# DUF1579 Domain-Containing Protein from Lysobacter: Questions at a Nanobody Interface

Target, DUF1579 domain-containing protein: MSLKLILFGLAAMATASTALAVDPWTTGGLNTPANHIVGLWRTQAAVGPCGSGQTPIQIRNTLQFHAGGTLVESVPPGIPRVEGLGTWKYNPDTRQWRLHLLFDWWLPDGSYDGYSTVDRKLLMSNDGKRIAGPVRSVRYAANGSVIAELCGHAVSTRQ
Starting nanobody: QVQLQESGGGLVQAGGSLRLSCAASGHTSSISGVGWFRQAPGKEREFVGAINLILDTTSYADSVKDRFTISRDNAKNTVYLEMNNLKPEDTAVYYCAAKKRPLYFLSNESDYDYWGQGTQVTVSS

Predicted structure:
């Protein structure tokens, strides 16, 4: 009696709401080209001071990309930073992704020591199993001054 | 509030070995890395190698790579520089230094907050 009217009314309202509630602000569905990056990735990066010829250091971590344009970057245990949190976007004209990560640093005594940003531009391999591109990372002291700027290249492999 | 004391320097013949020690005292929990630097007469101080105490990783200047090894003994708050196959050009005053701020690159001496007094290493030909 009332349950049938509720279901019919909800279906009619859902149909009207779908037509009226189309949100132009979206990160896309899972089966879009942008969301091909969604998932779990293992990264190896080689980075050094920007503009130097110094031998780069090797950094390994795990990235998890989420539908909706967010991601998390892991860090090895014992490093006095937190996991990186960030956003990603896709450009369908170039078929590239960009990500922007932020993470905080702590001194060994547990006091706050500023933060880093990481920017990567990514191109995916034809088989969808690798993403690669340039990396730029800037470390800021707690007062906002630049402590270090690292540049390099990273490759991430789909898990 | 960290004091550093080097020891183990001395005279050694070319091809010989020495082990330097850097003993830390005071607020040693506040340090994230230890570096070794050296200064030969008439030259600028140069990076030798370092240990990242958080990552437990080491790095070395190219001139000493494969000959020098850095290790640590946490129970003694001591970092070691083991120098093998010594050459006359390794003759210098060796300094240990400690830093509070965790950084990936440990070769920049301006990042170090605490310094030892140095120990002389002399390699005769």
């Amino acid at each position: 009696m009332s349950l049938k009217l509720i279901l019919f009314g909800l279906a009619a309202m859902a149909t009207a709401s779908t037509a009226l509630a189309v949100d132009p602000w979206t990160t896309g569905g899972l089966n879009t080209p942008a969301n091909h990056i969604v998932g779990l990735w293992r990264t190896q990066a080689a980075v050094g001071p920007c503009g130097s010829g110094q031998t780069p250091i090797q950094i390994r971590n795990t990235l998890q990309f989420h539908a909706g344009g967010t991601l998390v970057e892991s860090v090895p245990p014992g490093i006095p930073r937190v996991e990186g949190l960030g956003t990603w976007k896709y450009n369908p004209d170039t078929r590239q992704w960009r990500l922007h990560l932020l993470f905080d640093w702590w001194l060994p005594d547990g006091s706050y020591d500023g933060y880093s940003t990481v920017d990567r531009k990514l191109l995916m391999s034809n088989d969808g199993k690798r993403i690669a591109g340039p990396v730029r990372s800037v470390r800021y002291a707690a007062n906002g001054s630049v402590i270090a700027e690292l540049c390099g290249h990273a490759v991430s492999t789909r898990q | 509030q960290v004091q550093l004391q080097e020891s183990g320097g001395g005279l050694v013949q070319a091809g010989g070995s020495l082990r330097l020690s850097c003993a830390a005292s005071g607020h040693t929990s506040s340090i994230s890395g230890v570096g070794w630097f050296r200064q030969a007469p008439g030259k600028e101080r140069e990076f030798v190698g370092a240990i990242n105490l958080i990552l437990d990783t080491t790095s070395y200047a190219d001139s000493v790579k494969d000959r020098f090894t850095i290790s640590r003994d946490n129970a003694k708050n001591t970092v070691y520089l083991e120098m093998n196959n010594l050459k006359p050009e390794d003759t210098a005053v060796y300094y240990c230094a400690a830093k509070k701020r965790p950084l990936y690159f440990l070769s920049n001496e301006s990042d170090y907050d605490y310094w030892g007094q140095g120990t002389q290493v002399t390699v005769s030909s």

Every structure and every outcome here is computed, with a model's score for the interface standing in for any laboratory measurement of binding.

## The CDR2 loop

Step 1. The working design, for now the starting nanobody, carries Leu53 in CDR2, where it makes no steady contact with the target. The change is phenylalanine in place of Leu53. What does a larger, aromatic side chain do here?

Prediction: the variant is superior by the score, and the change is kept. Yet Phe53 makes no steady contact with the target either, so the contacts do not explain the gain. Any benefit is presumably indirect, perhaps through the loop itself.

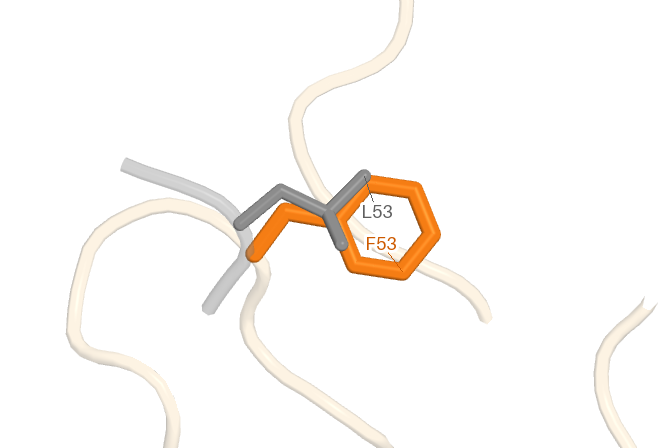
Phenylalanine in place of the binder's Leu53, with the old side chain in gray and the new one in orange; no target residue, which would be blue, is close enough to be drawn. Throughout, dashed lines are the polar contacts of just the one model drawn; only those that persist from model to model count as bonds in the text.

## CDR3, with the edge of CDR1

Step 2. Tyr104 in CDR3 lies against the target's Ile57, Ile59, Trp105 and Leu150, a largely hydrophobic patch. The change is glutamine in place of Tyr104. How does an uncharged polar side chain fare there?

Prediction: a large loss. The working design stays as it is, and the model cannot place the variant confidently, so its new contacts are unknown. A likely reason is that glutamine has no aromatic ring to offer these greasy neighbors.

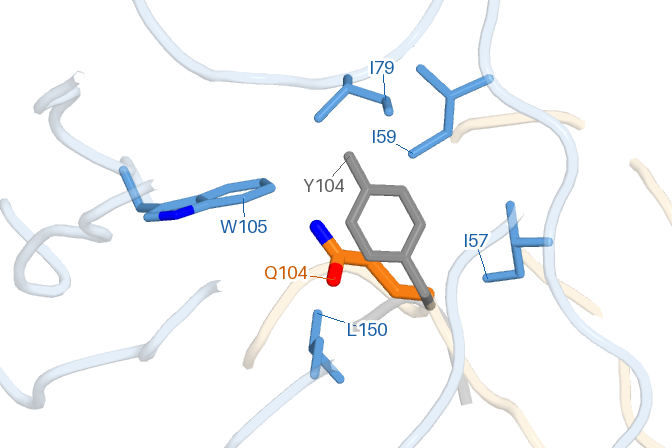
Glutamine in place of the binder's Tyr104, with the target's Ile57, Ile59, Ile79, Trp105 and Leu150.

Step 3. Two changes come together: threonine in place of Ser32, and serine in place of Phe105. Ser32, in CDR1, only grazes the target's Pro108. Phe105, in CDR3, sits against the target's Gly48, Pro49, Ile57 and Leu150. What happens to the pair?

Prediction: the double variant is far inferior by the score and is set aside. Its binding pose is too uncertain to read contacts from. Serine is small and polar where phenylalanine is large and hydrophobic, which plausibly contributes, but this step cannot separate the two changes.

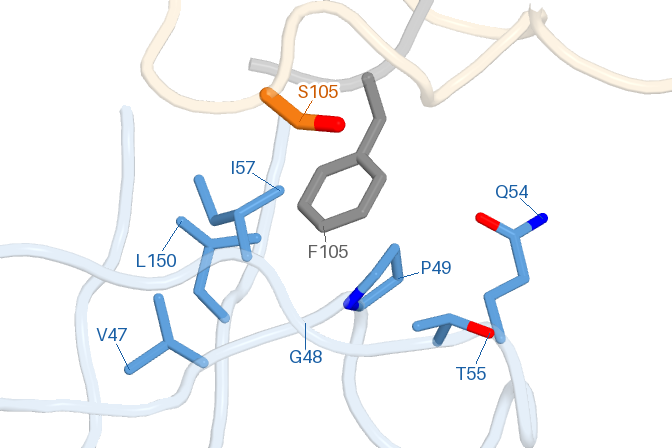
Serine in place of the binder's Phe105, with the target's Val47, Gly48, Pro49, Gln54, Thr55, Ile57 and Leu150.

Step 4. Again there are two changes: arginine in place of Ser30, and phenylalanine in place of Leu103. Ser30, in CDR1, has only a marginal contact with the target's Pro108. Leu103, in CDR3, lightly touches the target's Arg139 and Ile147. Does the extra size and charge suit these places?

Prediction: the modelled interaction gets weaker, and neither change is kept. With no reliable placement for the variant, the fault cannot be assigned to either residue. One possibility is that the added bulk fits poorly.

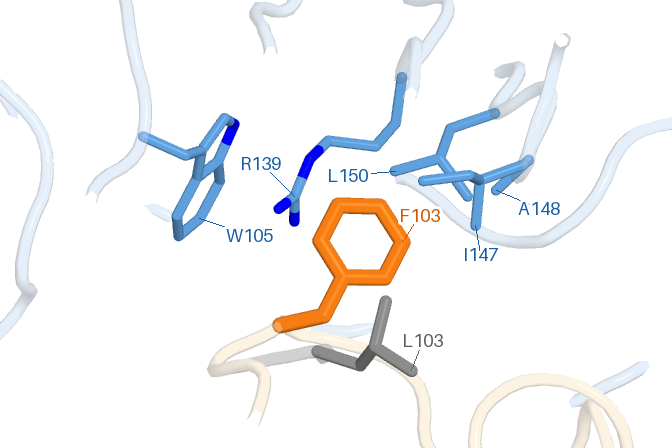
Phenylalanine in place of the binder's Leu103, with the target's Trp105, Arg139, Ile147, Ala148 and Leu150.

Step 5. Arg101 in CDR3 forms a salt bridge with the target's Asp113. It also packs against the target's Arg139 and Ile147, although Arg139 carries the same charge as Arg101. The change is phenylalanine in place of Arg101. What follows when an aromatic ring replaces the positive charge?

Prediction: strongly deleterious. The working design keeps Arg101. No trustworthy pose emerges for the variant, but phenylalanine cannot form a salt bridge with Asp113, and that lost charge pairing probably matters more than relief from Arg139.

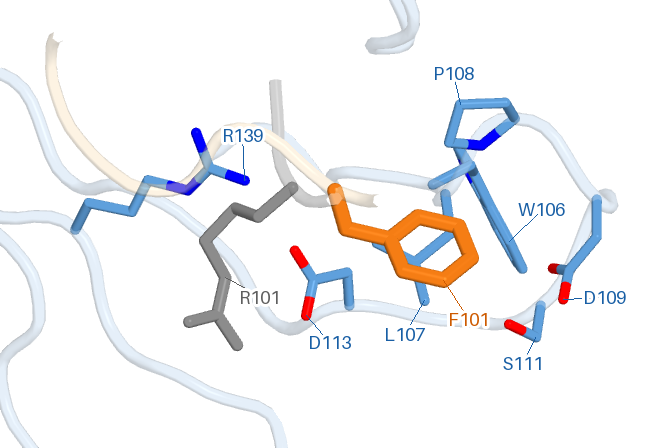
Phenylalanine in place of the binder's Arg101, laid onto the earlier design's pose, with the target's Trp106, Leu107, Pro108, Asp109, Ser111, Asp113 and Arg139.

Step 6. The two changes are leucine in place of Phe105 and arginine in place of Ser107, both in CDR3. Phe105 still lies on the target's Gly48, Pro49, Ile57 and Leu150, while Ser107 brushes the target's Gln54. Can a smaller hydrophobic residue serve at 105 alongside a charged one at 107?

Prediction: a large loss, so both changes are dropped. The model is unsure how this variant would sit. Leucine stays hydrophobic but lacks the aromatic ring, a possible cause; the new charge at 107 is another, and the pair does not tell them apart.

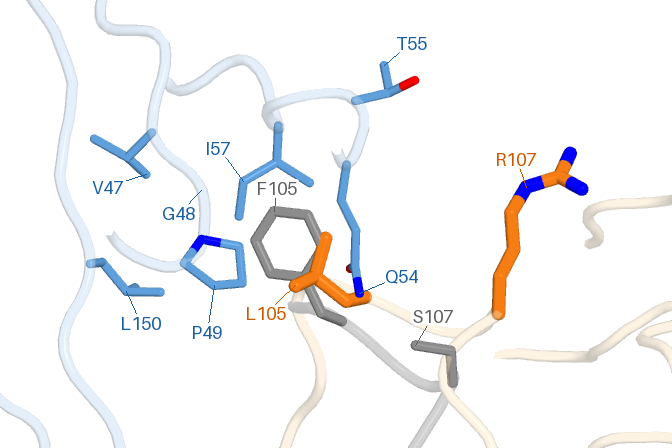
Leucine in place of the binder's Phe105 and arginine in place of its Ser107, with the target's Val47, Gly48, Pro49, Gln54, Thr55, Ile57 and Leu150.

Step 7. Proline replaces Arg101 and asparagine replaces Tyr104. Before these changes, Arg101 holds its salt bridge with the target's Asp113 and packs on Arg139 and Ile147, while Tyr104 covers the target's Ile57, Ile59, Trp105 and Leu150. How does the design score with both replaced?

Prediction: far inferior, and the working design is unchanged. There is no dependable pose to inspect. The pair removes both a positive charge and an aromatic ring, so the loss fits the two earlier single changes at these positions, though the shares cannot be divided.

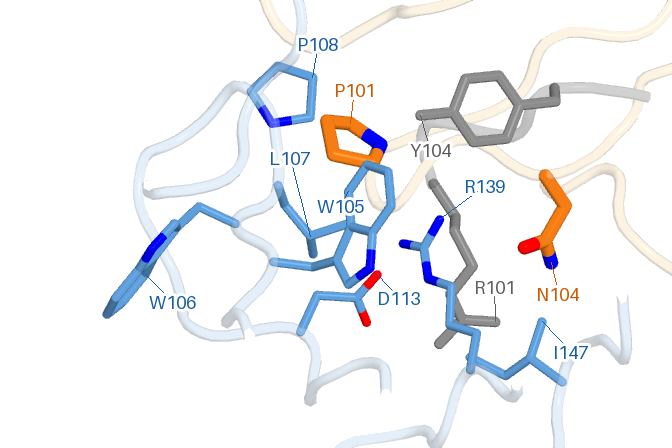
Asparagine in place of the binder's Tyr104 and proline in place of its Arg101, laid onto the earlier design's pose, with the target's Trp105, Trp106, Leu107, Pro108, Asp113, Arg139 and Ile147.

## The start of CDR3 and its contact residues

Step 8. Lys99, near the start of CDR3, has no steady contact with the target. The change is isoleucine in place of Lys99. What does trading a charged side chain for a hydrophobic one do at a position away from the target?

Prediction: beneficial, and isoleucine joins the working design. Ile99 still does not touch the target steadily. Nearby, however, Arg101 now packs on the target's Asp113 as well as pairing with its charge, and Leu103 packs more firmly on Arg139. The change may help by settling the loop, but that is only an inference.

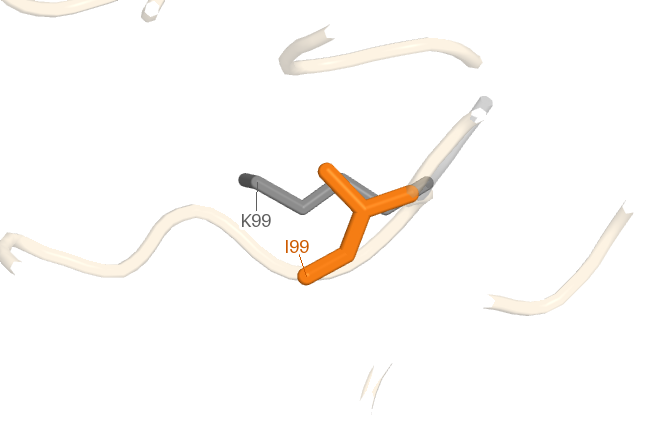
Isoleucine in place of the binder's Lys99; no target residue is close enough to be drawn.

Step 9. Leucine in place of Phe105 returns, this time alone. Phe105 continues to pack on the target's Gly48, Pro49, Ile57 and Leu150. What does the single change do?

Prediction: the modelled interaction gets much weaker, and Phe105 stays. Once more the variant's contacts cannot be read with confidence. Leucine alone is enough for a large predicted loss, which suggests that this site needs the aromatic ring and not just any hydrophobic side chain.

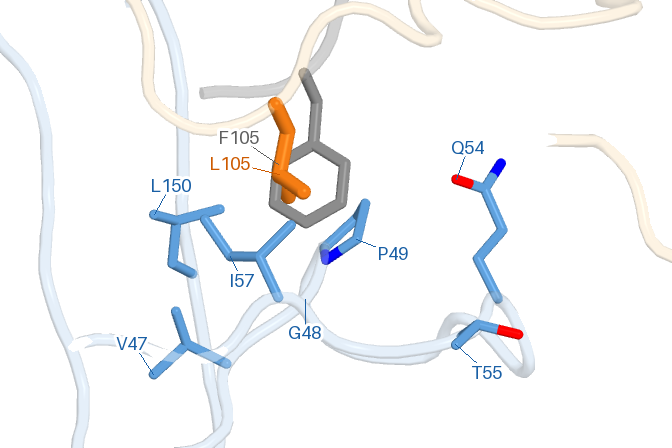
Leucine in place of the binder's Phe105, with the target's Val47, Gly48, Pro49, Gln54, Thr55, Ile57 and Leu150.

Step 10. Leucine replaces Arg101 and arginine replaces Ser107. Arg101 now packs on the target's Asp113, Arg139 and Ile147 and keeps its salt bridge with Asp113; Ser107 just reaches the target's Gln54. Does a positive charge at 107 make up for one removed at 101?

Prediction: no, the score falls sharply and neither change is carried forward. The variant's pose remains unresolved. Leucine cannot pair with Asp113, the likeliest problem given the earlier result with phenylalanine, although arginine at 107 is never tested alone.

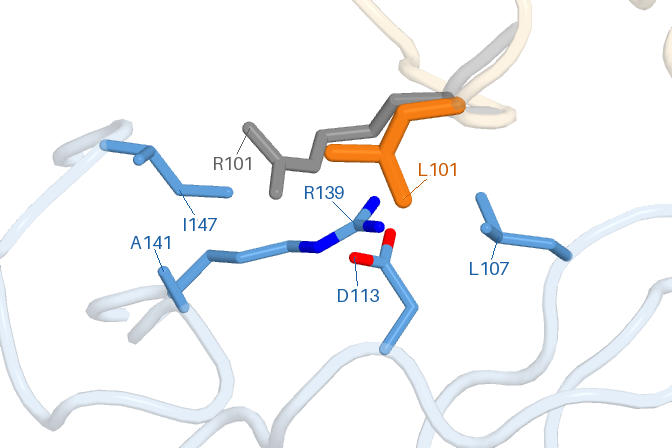
Leucine in place of the binder's Arg101, laid onto the earlier design's pose, with the target's Leu107, Asp113, Arg139, Ala141 and Ile147.

## CDR2 and CDR3 side by side

Step 11. Valine replaces Ile54 in CDR2, and phenylalanine replaces Pro102 in CDR3. Ile54 packs on the target's Ile79 and Pro80. Pro102 packs on the target's Pro80 and Trp105, and its backbone hydrogen-bonds to Arg139. What comes of a smaller residue in one loop and a larger one in the other?

Prediction: a gain, and both changes are kept. Val54 holds only Ile79, while Phe102 covers Ile79, Pro80 and Trp105 and retains the backbone hydrogen bond to Arg139. Some contacts disappear: Arg101 with Arg139, and Tyr104 with Trp105 and Leu150. The broader hydrophobic reach of Phe102 may outweigh them, but the two changes are not separated.

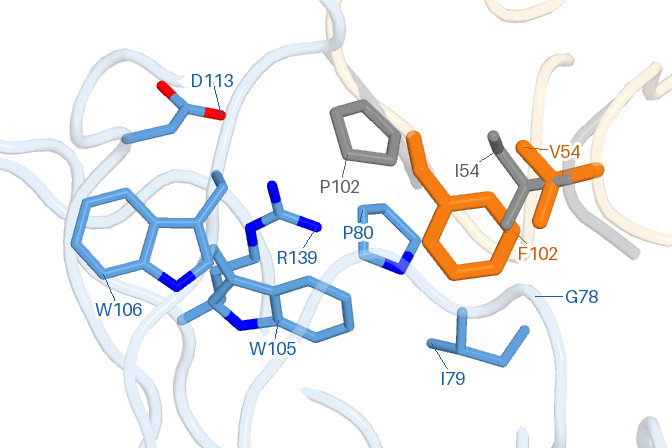
Phenylalanine in place of the binder's Pro102 and valine in place of its Ile54, with the target's Gly78, Ile79, Pro80, Trp105, Trp106, Asp113 and Arg139.

Step 12. Tryptophan replaces Arg101 and methionine replaces Leu103. Arg101 packs on the target's Asp113 and Ile147 and keeps the salt bridge with Asp113; Leu103 packs on the target's Arg139. How do two uncharged side chains perform here?

Prediction: strongly deleterious, leaving the working design as it was. The model offers no firm placement. Loss of the charge opposite Asp113 is again a reasonable suspect, while the effect of methionine at 103 stays unknown.

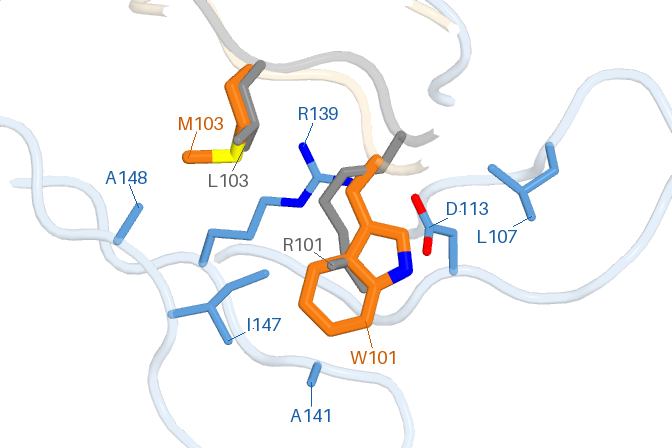
Tryptophan in place of the binder's Arg101 and methionine in place of its Leu103, with the target's Leu107, Asp113, Arg139, Ala141, Ile147 and Ala148.

Step 13. Histidine replaces both Arg101 and Tyr104. Arg101 has the contacts just described, and Tyr104 packs on the target's Ile57 and Ile59. Can histidine, a ring that can also hydrogen-bond, stand in at both places?

Prediction: far inferior by the score, so both originals remain. This time the contacts are readable. His101 hydrogen-bonds to Asp113 and still packs on Asp113 and Ile147, but the salt bridge is gone. His104 keeps Ile57 and loses Ile59, and Val54 loses Ile79. Histidine usually carries little positive charge at neutral pH, which may leave Asp113 poorly matched.

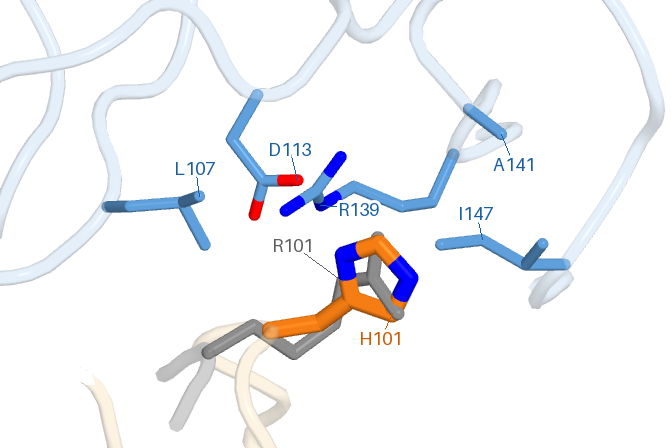
Histidine in place of the binder's Arg101, with the target's Leu107, Asp113, Arg139, Ala141 and Ile147.

Step 14. Tyrosine replaces both Phe102 and Phe105. Phe102 packs on the target's Ile79, Pro80 and Trp105, with its backbone hydrogen-bonded to Arg139; Phe105 packs on Gly48, Pro49, Ile57 and Leu150. What does a hydroxyl group on each ring bring?

Prediction: a loss, though not among the largest, and the phenylalanines stay. Tyr102 keeps all its predecessor's contacts. Tyr105 gives up Leu150, gains Gln54, and its side chain hydrogen-bonds to the backbone of Thr55. Arg101 regains Arg139 and Tyr104 regains Leu150. The contacts alone do not explain the lower score; a cost for burying polar hydroxyls is possible.

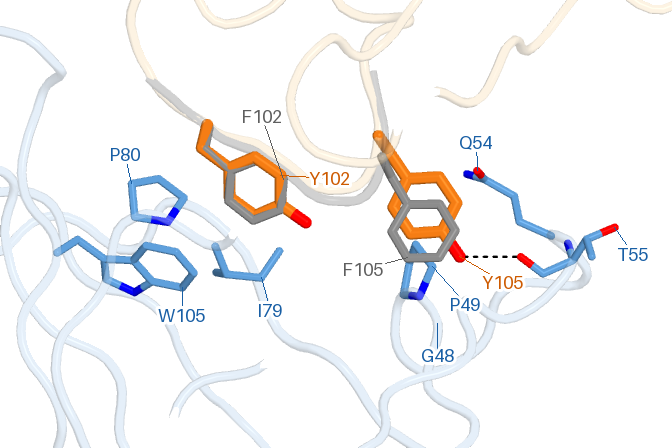
Tyrosine in place of the binder's Phe105 and Phe102, with the target's Gly48, Pro49, Gln54, Thr55, Ile79, Pro80 and Trp105.

Step 15. Tryptophan replaces both Lys100 and Arg101. Lys100 lightly touches the target's Leu107 and Pro108. Arg101 packs on Asp113 and Ile147 and holds the salt bridge with Asp113. What do two large aromatic neighbors do in place of two positive charges?

Prediction: a large loss, and neither is adopted. The variant has no clear pose. The missing charge at 101 fits the pattern so far, but the share owed to tryptophan at 100 cannot be judged.

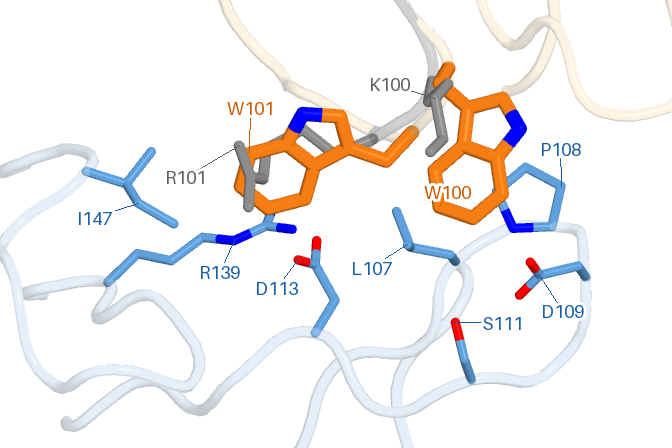
Tryptophan in place of the binder's Arg101 and Lys100, laid onto the earlier design's pose, with the target's Leu107, Pro108, Asp109, Ser111, Asp113, Arg139 and Ile147.

Step 16. Glycine replaces Leu55 in CDR2 and Leu103 in CDR3. Leu55 makes slight contact with the target's Ile79, and Leu103 packs on Arg139. What remains when both side chains are removed?

Prediction: inferior by the score, so both leucines stay. Gly55 has no steady contact and Gly103 only skims Arg139. Val54 gains Gly78 and Arg101 gains Arg139, evidently without making up the difference. Lost hydrophobic surface is the simplest explanation, shared between the two positions in unknown parts.

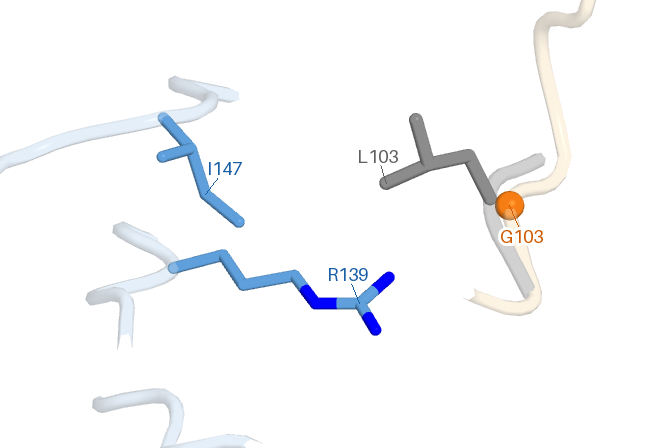
Glycine in place of the binder's Leu103, with the target's Arg139 and Ile147.

Step 17. Tryptophan replaces Val54 and arginine replaces Lys100. Val54 packs on the target's Ile79 alone; Lys100 lightly touches Leu107 and Pro108. What do a much larger side chain in CDR2 and a like-charged swap in CDR3 achieve?

Prediction: beneficial, and both changes are kept. Trp54 packs on Ile79, Pro80 and Pro108, Arg100 packs on Leu107, and Leu55 now packs on Ile79 too. The large aromatic surface of tryptophan probably helps, though arginine may share the credit.

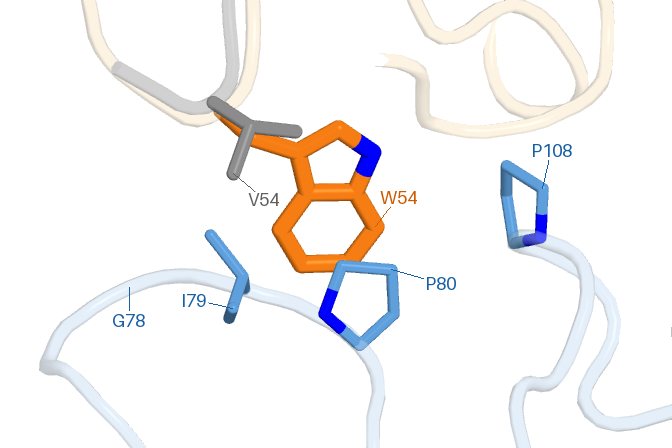
Tryptophan in place of the binder's Val54, with the target's Gly78, Ile79, Pro80 and Pro108.

This last working design is the best overall, with a large predicted gain over the starting nanobody. It carries Phe53, Trp54, Ile99, Arg100 and Phe102.

Final design: QVQLQESGGGLVQAGGSLRLSCAASGHTSSISGVGWFRQAPGKEREFVGAINFWLDTTSYADSVKDRFTISRDNAKNTVYLEMNNLKPEDTAVYYCAAIRRFLYFLSNESDYDYWGQGTQVTVSS

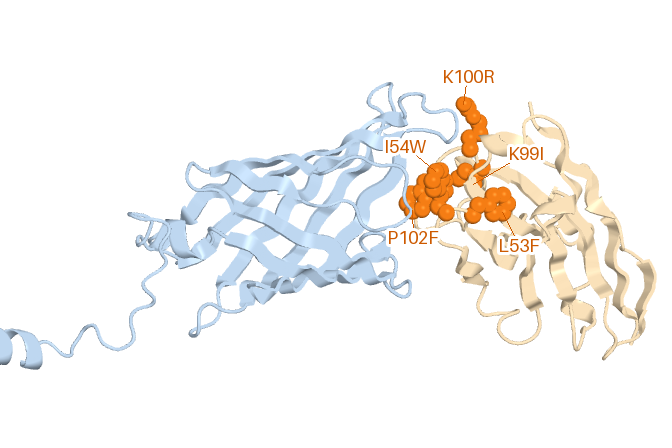
The whole final complex, with the target in pale blue, the binder in pale orange, and the side chains that differ from the start as orange spheres.

## What this target wants from a binder

The predictions favor a positive charge at 101, facing the target's Asp113. Phenylalanine alone brings a large loss there, and leucine, tryptophan, proline and histidine all fare badly in combinations. Even a hydrogen bond from histidine does not rescue its pair.

They also favor aromatic residues along CDR3. Tyr104 covers Ile57 and Ile59, and glutamine alone is a poor substitute. Phe105 fills the site around Gly48, Pro49, Ile57 and Leu150, where leucine alone falls far short; tyrosine there is tested only alongside a second tyrosine, and that pair loses. Phe102 suits the surface of Ile79, Pro80 and Trp105, though it arrives with a change at 54.

At 54, a broad hydrophobic side chain such as tryptophan appears useful against Ile79, Pro80 and Pro108, with arginine at 100 beside Leu107 as a possible contributor. Leucine is best kept at 103, and probably at 55, but no replacement at either is tested alone.

Phe53 and Ile99 are reminders that a position without steady target contact can still shift the prediction. What to avoid, above all, is removing the charge at 101 or putting small or polar side chains where the aromatic residues at 104 and 105 meet the target.